# Fitting an antibody to a DNA polymerase beta-like region

The target is a DNA polymerase beta-like region from Bacillota. The site is a surface loop and the helix that follows it, and the binder is an antibody Fv.

Target sequence: MPQGPNIVTPIVQAFLSALAAQGIQVERAMLFGSWARGEAKEGSDIDLLVVSPDFSGMPAWRRWEVLGKAAAQVMEPVEALAYSPEELDLCLEREGNFVRHVLTREQTIDYVGKSSEEEARAD

Starting heavy and light chains: VH: EVQLVESGGGVVQPGRSLRLSCAASGFTFSSSTMHWVRQAPGRGLEWVAVILKDGDTTHYVDSVKGRFTISRDNSKNTLYLQMNSLRAEDTAVYFCASTTDGYPDRREYWGQGTLVTVSS VL: DIQMTQSPSSLSASVGDRVTITCRASQSIDFNVNWYQQKPGKAPNLLIFATSNLSSGVPSRFSGSGSGTEFTLTISSLQPEDFAAYYCLQEYSLPLTFGQGTRLEIK

Predicted structure:
Amino acid sequence: MPQGPNIVTPIVQAFLSALAAQGIQVERAMLFGSWARGEAKEGSDIDLLVVSPDFSGMPAWRRWEVLGKAAAQVMEPVEALAYSPEELDLCLEREGNFVRHVLTREQTIDYVGKSSEEEARAD
Amino acid sequence: EVQLVESGGGVVQPGRSLRLSCAASGFTFSSSTMHWVRQAPGRGLEWVAVILKDGDTTHYVDSVKGRFTISRDNSKNTLYLQMNSLRAEDTAVYFCASTTDGYPDRREYWGQGTLVTVSS
Amino acid sequence: DIQMTQSPSSLSASVGDRVTITCRASQSIDFNVNWYQQKPGKAPNLLIFATSNLSSGVPSRFSGSGSGTEFTLTISSLQPEDFAAYYCLQEYSLPLTFGQGTRLEIK
Repeated sequence: MPQGPNIVTPIVQAFLSALAAQGIQVERAMLFGSWARGEAKEGSDIDLLVVSPDFSGMPAWRRWEVLGKAAAQVMEPVEALAYSPEELDLCLEREGNFVRHVLTREQTIDYVGKSSEEEARAD
Repeated sequence: EVQLVESGGGVVQPGRSLRLSCAASGFTFSSSTMHWVRQAPGRGLEWVAVILKDGDTTHYVDSVKGRFTISRDNSKNTLYLQMNSLRAEDTAVYFCASTTDGYPDRREYWGQGTLVTVSS
Repeated sequence: DIQMTQSPSSLSASVGDRVTITCRASQSIDFNVNWYQQKPGKAPNLLIFATSNLSSGVPSRFSGSGSGTEFTLTISSLQPEDFAAYYCLQEYSLPLTFGQGTRLEIK
């Protein structure tokens, strides 16, 4: 049975709290993939793009450790990508970049920052 | 002045043990990620092990797993490498290294190394 | 494990020359490459981190570029103190792996 994104909201919030306990203050947490599209099934990965200045200069192996610890703490299949704000801006300048694709072409839900749906309604 | 000083190297027979120490000063040791990196004579660099600031999160290159143990004592600003069941291929200069993980504050410090020779 | 293949293995050059050293990764590693300089009998010294970021105190004649699988270290005008061994390191995943090194010698 497909499931909507409201079901994962407590999991995402717990994941962000687990990151904060490690000293990572997340500025944007954008759900994408099947959960964001309302097409997820039980056990579907929770695809999340997290943005924090605390990732700046952090090598990928350390980011995997930080994200893996947080995911293990919430015991859910959170699949996160971690970027600094500056790195996100660079991704947005590159055609064919996966992160640019997610942010410009996919439906996303931001649990921290202003969502694109909220911005569109405000117009 | 930042210093990392390794000690504990020497000449040992195969199968024996050594414990390396790395004494740190001049920076916040308890906030740093610590590594051991080795270099066999006339050869390139090989990463050996890492320990995170929590003192519990450790990782090793496969060739030393089960034989080497990295540890740290943040109250003494000291990093350790316990090397058991030493083999001839473990012969190298062993460096300790410290990194911060953040930008623009990426800082990386290295000791001058201590020689371990494993020889019959 | 990610293999880092460094070329050339050795290089002869003169003071004032422009030098380029290349590292290729066995898989995409995004921007996760560091470059190190090592003089005989000394510890390595960080030059470049995250592909192109100059470490504090490193002269601006050193630069790094690349992405994905291919990375370069460039020295724009060699100085006498630049004759050393150079290593790349991938920081994408454990185990961390160095290239085999490039020995830069005076011509």

Numbering runs sequentially along each chain. Residues marked heavy or light are the antibody's, and all others are the target's. At the outset, both chains surround Trp61, while heavy CDR3 lies along Ser56 to Met58 and reaches Arg62.

All structures and outcomes here are unverified predictions from a model. Each design is built on the best one so far, called the reference, and compared with it.

## 1. Heavy T33D and light T51A/N53K

Problem: Are heavy T33D and light T51A/N53K predicted to make the binder stickier?

Solution: Yes, stickier in the model. In CDR1, heavy Thr33 rests against Trp61, whereas heavy Asp33 forms a salt bridge with Arg62, which heavy Asp101 gives up. In light CDR2, light Lys53 gains a hydrogen bond to Ser56, and position 51 makes no lasting contact either way. The new polar contacts plausibly help, though this design cannot separate them. All three substitutions enter the reference.

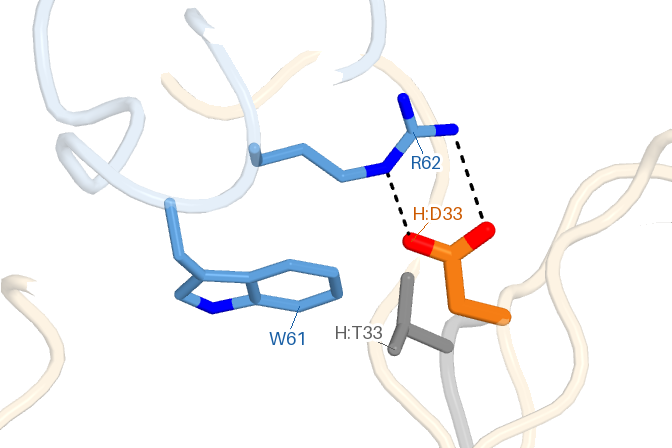
Heavy T33D beside Trp61 and Arg62, with the old side chain gray, the new one orange and target residues blue. In every panel, a dashed line is a polar contact in that particular model; a bond that most other predictions lack is treated as absent in the text.

## 2. Heavy D101Y

Problem: Is heavy D101Y likely to reinforce the interaction?

Solution: Yes, likely reinforced. Heavy Asp101, in CDR3, now has no lasting contact, but tyrosine lies against Gly57, Met58, Pro59 and Arg62, taking over the first three from heavy Tyr103. Heavy Lys53 and heavy Gly102 gain hydrogen bonds to the backbones of Gln22 and Ser56, respectively. A broad ring probably suits this largely nonpolar patch better than an unpaired charge. This design becomes the reference.

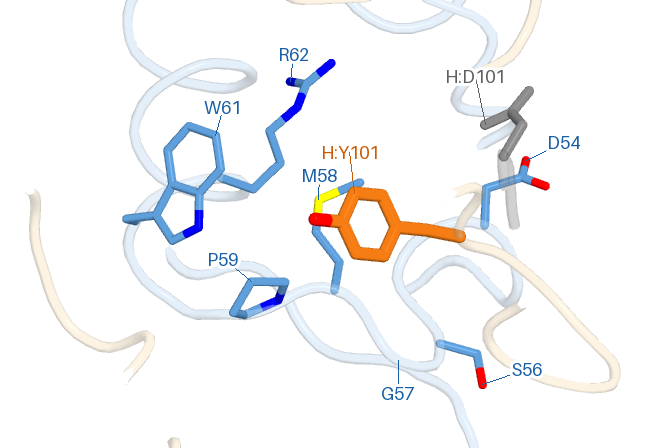
Heavy D101Y near Gly57, Met58, Pro59 and Arg62, with the old binder laid onto the new pose.

## 3. Heavy V50I/Y101F and light L94Y

Problem: Is heavy V50I/Y101F with light L94Y a predicted improvement over the reference?

Solution: No, it is a large step backward. Heavy Phe101 keeps the tyrosine's partners, heavy Ile50 and light Tyr94 still meet Trp61, and the latter adds Glu65. These contacts do not explain the loss. Crowding around Trp61 or the missing hydroxyl at heavy 101 could be responsible.

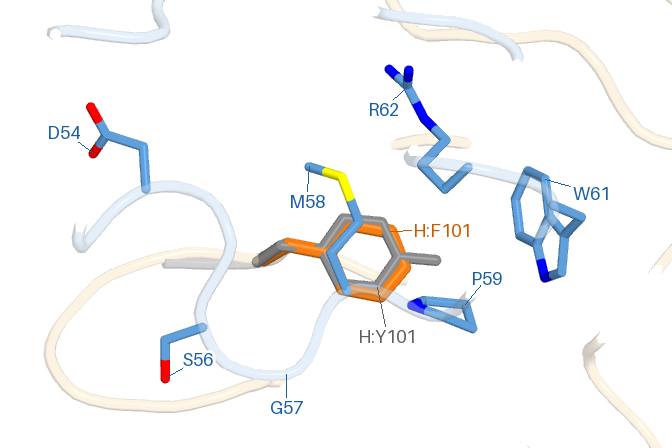
Heavy Y101F beside Gly57, Met58, Pro59 and Arg62.

## 4. Heavy R106T and light E91L/Y92H

Problem: Is heavy R106T with light E91L/Y92H predicted to bind worse than the reference?

Solution: No, they are comparable. Heavy Thr106 loses the arginine's hydrogen bond to the Gly57 backbone. In light CDR3, light Leu91 still meets Pro59, while light His92 gives up packing against Ala60 and Trp64. Both keep their backbone hydrogen bonds to Trp61, which may matter more than their side chains. The reference stays.

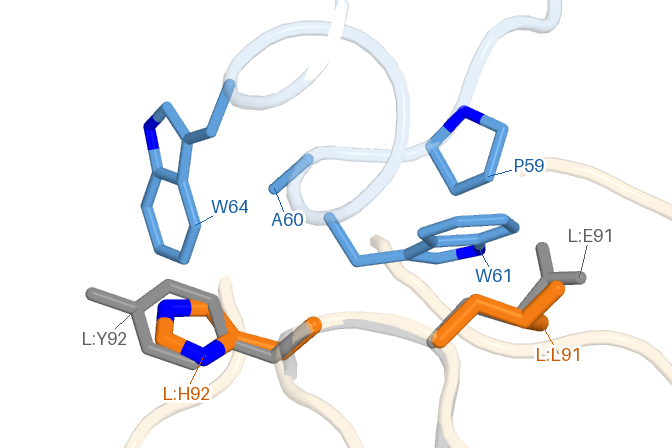
Light E91L/Y92H beside Pro59, Ala60, Trp61 and Trp64.

## 5. Heavy L52F/Y101S and light L96F

Problem: Would you expect heavy L52F/Y101S with light L96F to loosen the binder's hold?

Solution: Yes, the predicted hold loosens greatly. The model cannot place this antibody reliably, so its contacts are unknown. In the reference, both leucines touch Trp61. Larger rings may crowd it, and serine cannot cover the tyrosine's patch, but no single substitution can be blamed.

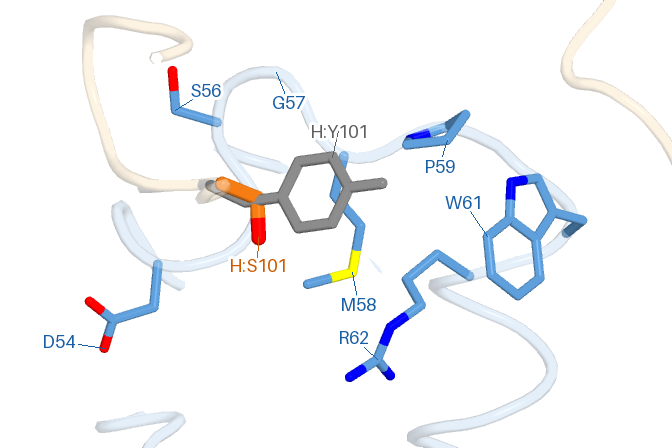
Heavy Y101S near Gly57, Met58, Pro59 and Arg62, with the variant laid onto the earlier design's pose.

## 6. Light F49L

Problem: Does light F49L make the binder stickier in the model?

Solution: No, it is predicted to be about equally sticky. This framework phenylalanine rests on Gly57, which the smaller leucine only grazes. Heavy Arg106 now packs there, perhaps compensating.

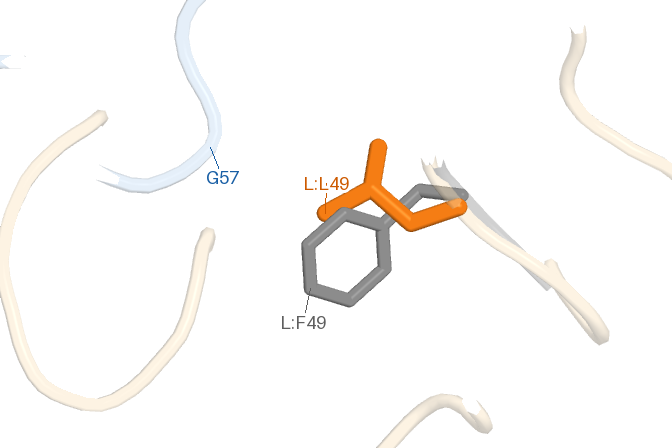
Light F49L beside Gly57.

## 7. Heavy Y101E/Y103D and light K53N

Problem: Are heavy Y101E/Y103D and light K53N likely to reinforce the interaction?

Solution: No, it is likely undermined. Heavy Glu101 keeps Met58 and Arg62 but loses Gly57 and Pro59. Heavy Asp103 loses a backbone hydrogen bond to Pro53, and light Asn53 drops the lysine's faint contact with Glu86. The heavy Lys53 bond to Gln22 and the light Phe49 contact with Gly57 also disappear. Two acids probably cover this loop less well than two rings.

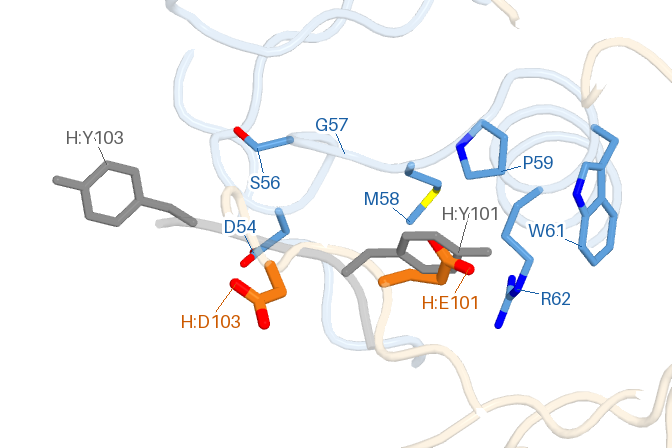
Heavy Y101E/Y103D along the stretch from Asp54 to Arg62.

## 8. Heavy D33Y

Problem: Is heavy D33Y a predicted improvement over the reference?

Solution: No, it is a big step backward. Tyrosine still touches Arg62, but a hydrogen bond replaces the salt bridge. Heavy Tyr101 loses Arg62, heavy Leu52 loses Glu65, and heavy Asp54 loses its salt bridge with Lys69. The ring apparently disturbs its neighbours as well as removing a useful charge.

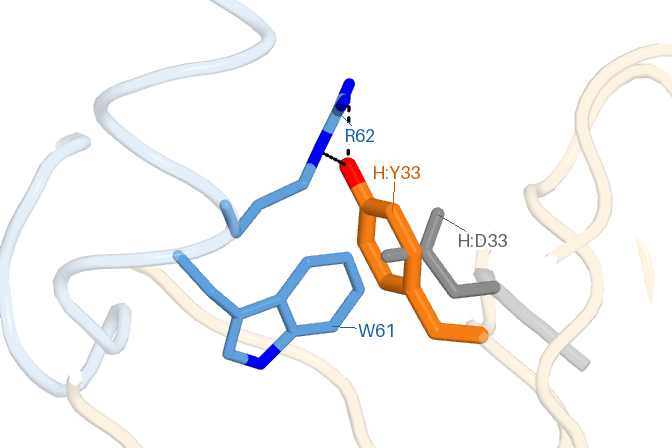
Heavy D33Y beside Trp61 and Arg62.

## 9. Heavy D54M/H59R and light E91I

Problem: Is heavy D54M/H59R with light E91I expected to bind worse than the reference?

Solution: Yes, worse in the model. In CDR2, heavy Met54 gives up the Lys69 salt bridge, which heavy Asp56 takes over. Heavy Arg59 turns a hydrogen bond with Glu65 into a salt bridge. Light Ile91 keeps Pro59 but loses its backbone bond to Trp61, and heavy Arg106 loses its bond to Gly57. These lost hydrogen bonds may outweigh the added charge pairing.

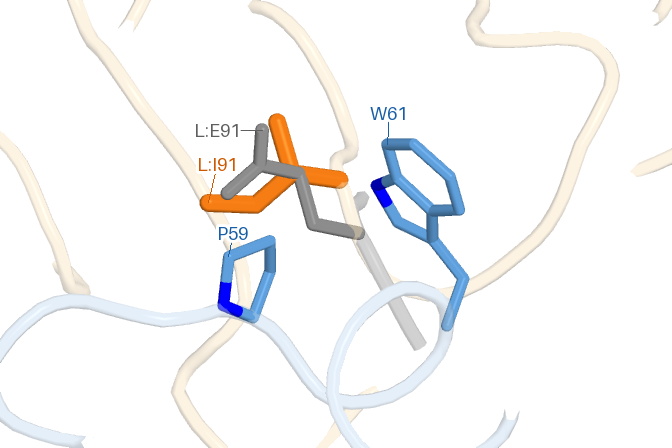
Light E91I beside Pro59 and Trp61.

## 10. Light S93T

Problem: Would you expect light S93T to loosen the hold?

Solution: No, the predicted hold is essentially unchanged. Serine and threonine both merely brush Trp61 and Trp64, so the extra methyl group seems to find little to do.

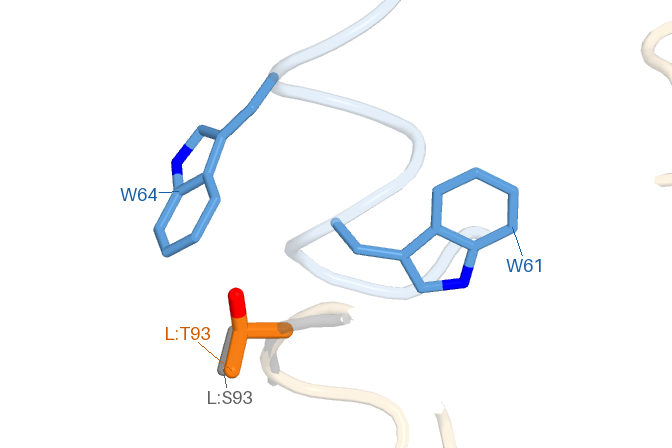
Light S93T near Trp61 and Trp64.

## 11. Light Y92L

Problem: Is light Y92L predicted to make the binder stickier?

Solution: No, about equally sticky in the model. Like histidine in design 4, leucine loses the packing against Ala60 and Trp64 but retains the backbone bond to Trp61. The ring appears dispensable.

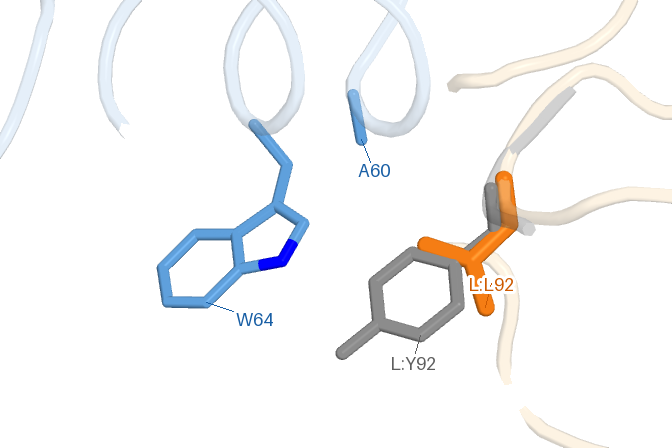
Light Y92L beside Ala60 and Trp64.

## 12. Heavy S32A

Problem: Is heavy S32A likely to reinforce the interaction?

Solution: No, it is likely left as is. Although next to heavy Asp33 in CDR1, neither serine nor alanine makes lasting contact with the target, so the hydroxyl probably contributes little.

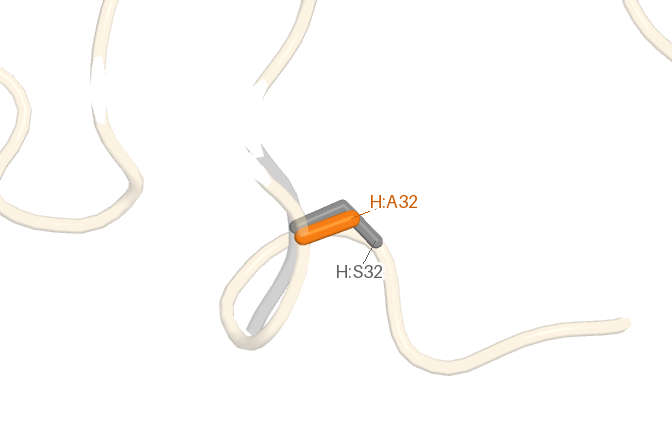
Heavy S32A, with no target residue near enough to draw.

## 13. Heavy Y103Q

Problem: Does heavy Y103Q improve on the reference's predicted binding?

Solution: No, it is on par. Glutamine trades a backbone hydrogen bond to Pro53 for packing against that residue. With heavy Tyr101 covering the loop, a second ring seems unnecessary.

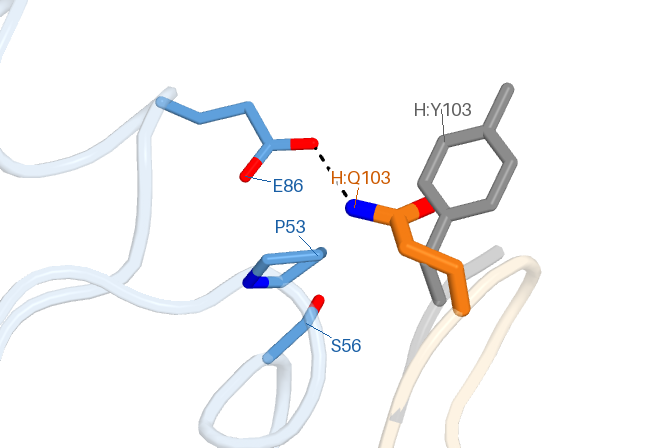
Heavy Y103Q near Pro53, Ser56 and Glu86.

## 14. Heavy D33T

Problem: Is heavy D33T predicted to bind worse than the reference?

Solution: Yes, worse. The restored threonine returns to Trp61 and abandons Arg62. This reversal isolates one substitution from design 1 and, together with design 8, suggests that the salt bridge is what makes aspartate valuable.

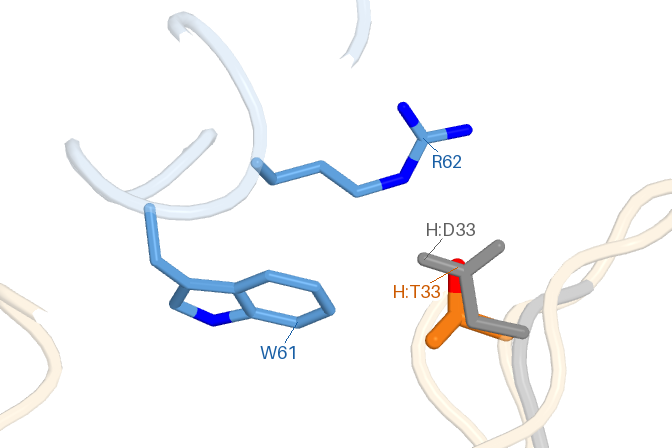
Heavy D33T beside Trp61 and Arg62.

## 15. Light K53G

Problem: Would you expect light K53G to loosen the hold?

Solution: No, the modelled hold is about the same. In the reference, this lysine no longer bonds to Ser56 and only skims Glu86. Glycine makes no lasting contact, and evidently little is lost.

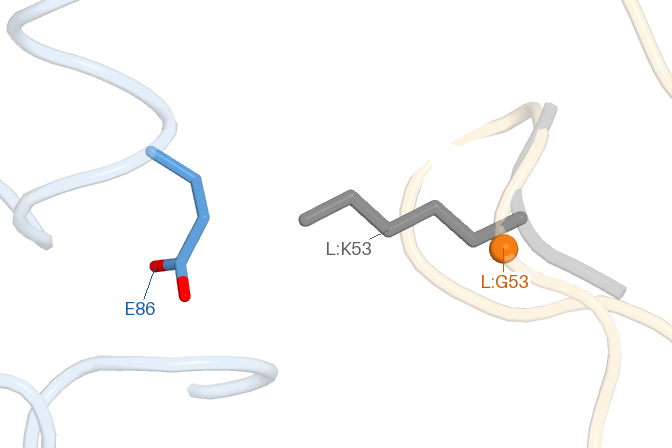
Light K53G near Glu86.

## 16. Heavy Y101R and light K53R/Y92W

Problem: Are heavy Y101R and light K53R/Y92W predicted to make the binder stickier?

Solution: No, less sticky in the model. Light Arg53 gains a hydrogen bond to Ser56, and light Trp92 keeps the tyrosine's contacts. Heavy Arg101, however, loses all steady contact, perhaps repelled by Arg62. Heavy Lys53, heavy Gly102 and heavy Arg106 also lose their bonds to the target backbone. The uncovered patch is a plausible cause, though it is not isolated.

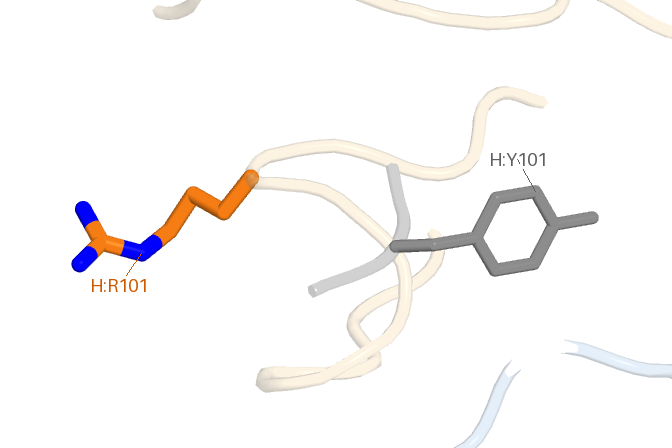
Heavy Y101R with the old binder laid onto the new pose and no target residue near enough to draw.

## What this target wants

The best overall is design 2, carrying heavy T33D/D101Y and light T51A/N53K. Its interface is confidently modelled, and its predicted binding is far better than the start's.

Final sequences: VH: EVQLVESGGGVVQPGRSLRLSCAASGFTFSSSDMHWVRQAPGRGLEWVAVILKDGDTTHYVDSVKGRFTISRDNSKNTLYLQMNSLRAEDTAVYFCASTTYGYPDRREYWGQGTLVTVSS VL: DIQMTQSPSSLSASVGDRVTITCRASQSIDFNVNWYQQKPGKAPNLLIFAASKLSSGVPSRFSGSGSGTEFTLTISSLQPEDFAAYYCLQEYSLPLTFGQGTRLEIK

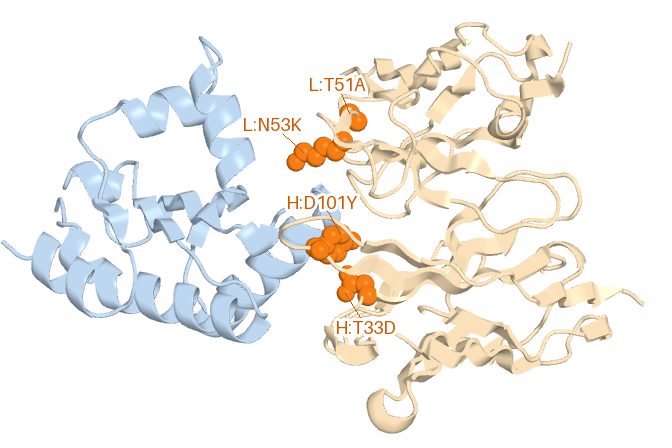
The final complex, with the target pale blue, the binder pale orange and side chains that differ from the start as orange spheres.

The predictions favor a small acid at heavy 33 to pair with Arg62, and tyrosine at heavy 101 to cover Gly57, Met58, Pro59 and Arg62. Single substitutions support both choices. Around Trp61, they favor retaining the aliphatic side chains of heavy Val50 and Leu52 and light Leu94 and Leu96, plus the backbone bonds from light 91 and 92. Heavy Asp54 and His59 supply polar partners for Lys69 and Glu65. The support for these latter choices comes from combined substitutions and is less certain.

Heavy 32 and 103 and light 49, 53, 92 and 93 tolerate the single replacements tried, with no clear gain. The predictions argue against losing the charge or adding bulk at heavy 33. More tentatively, they argue against replacing heavy Tyr101 or enlarging the side chains that surround Trp61.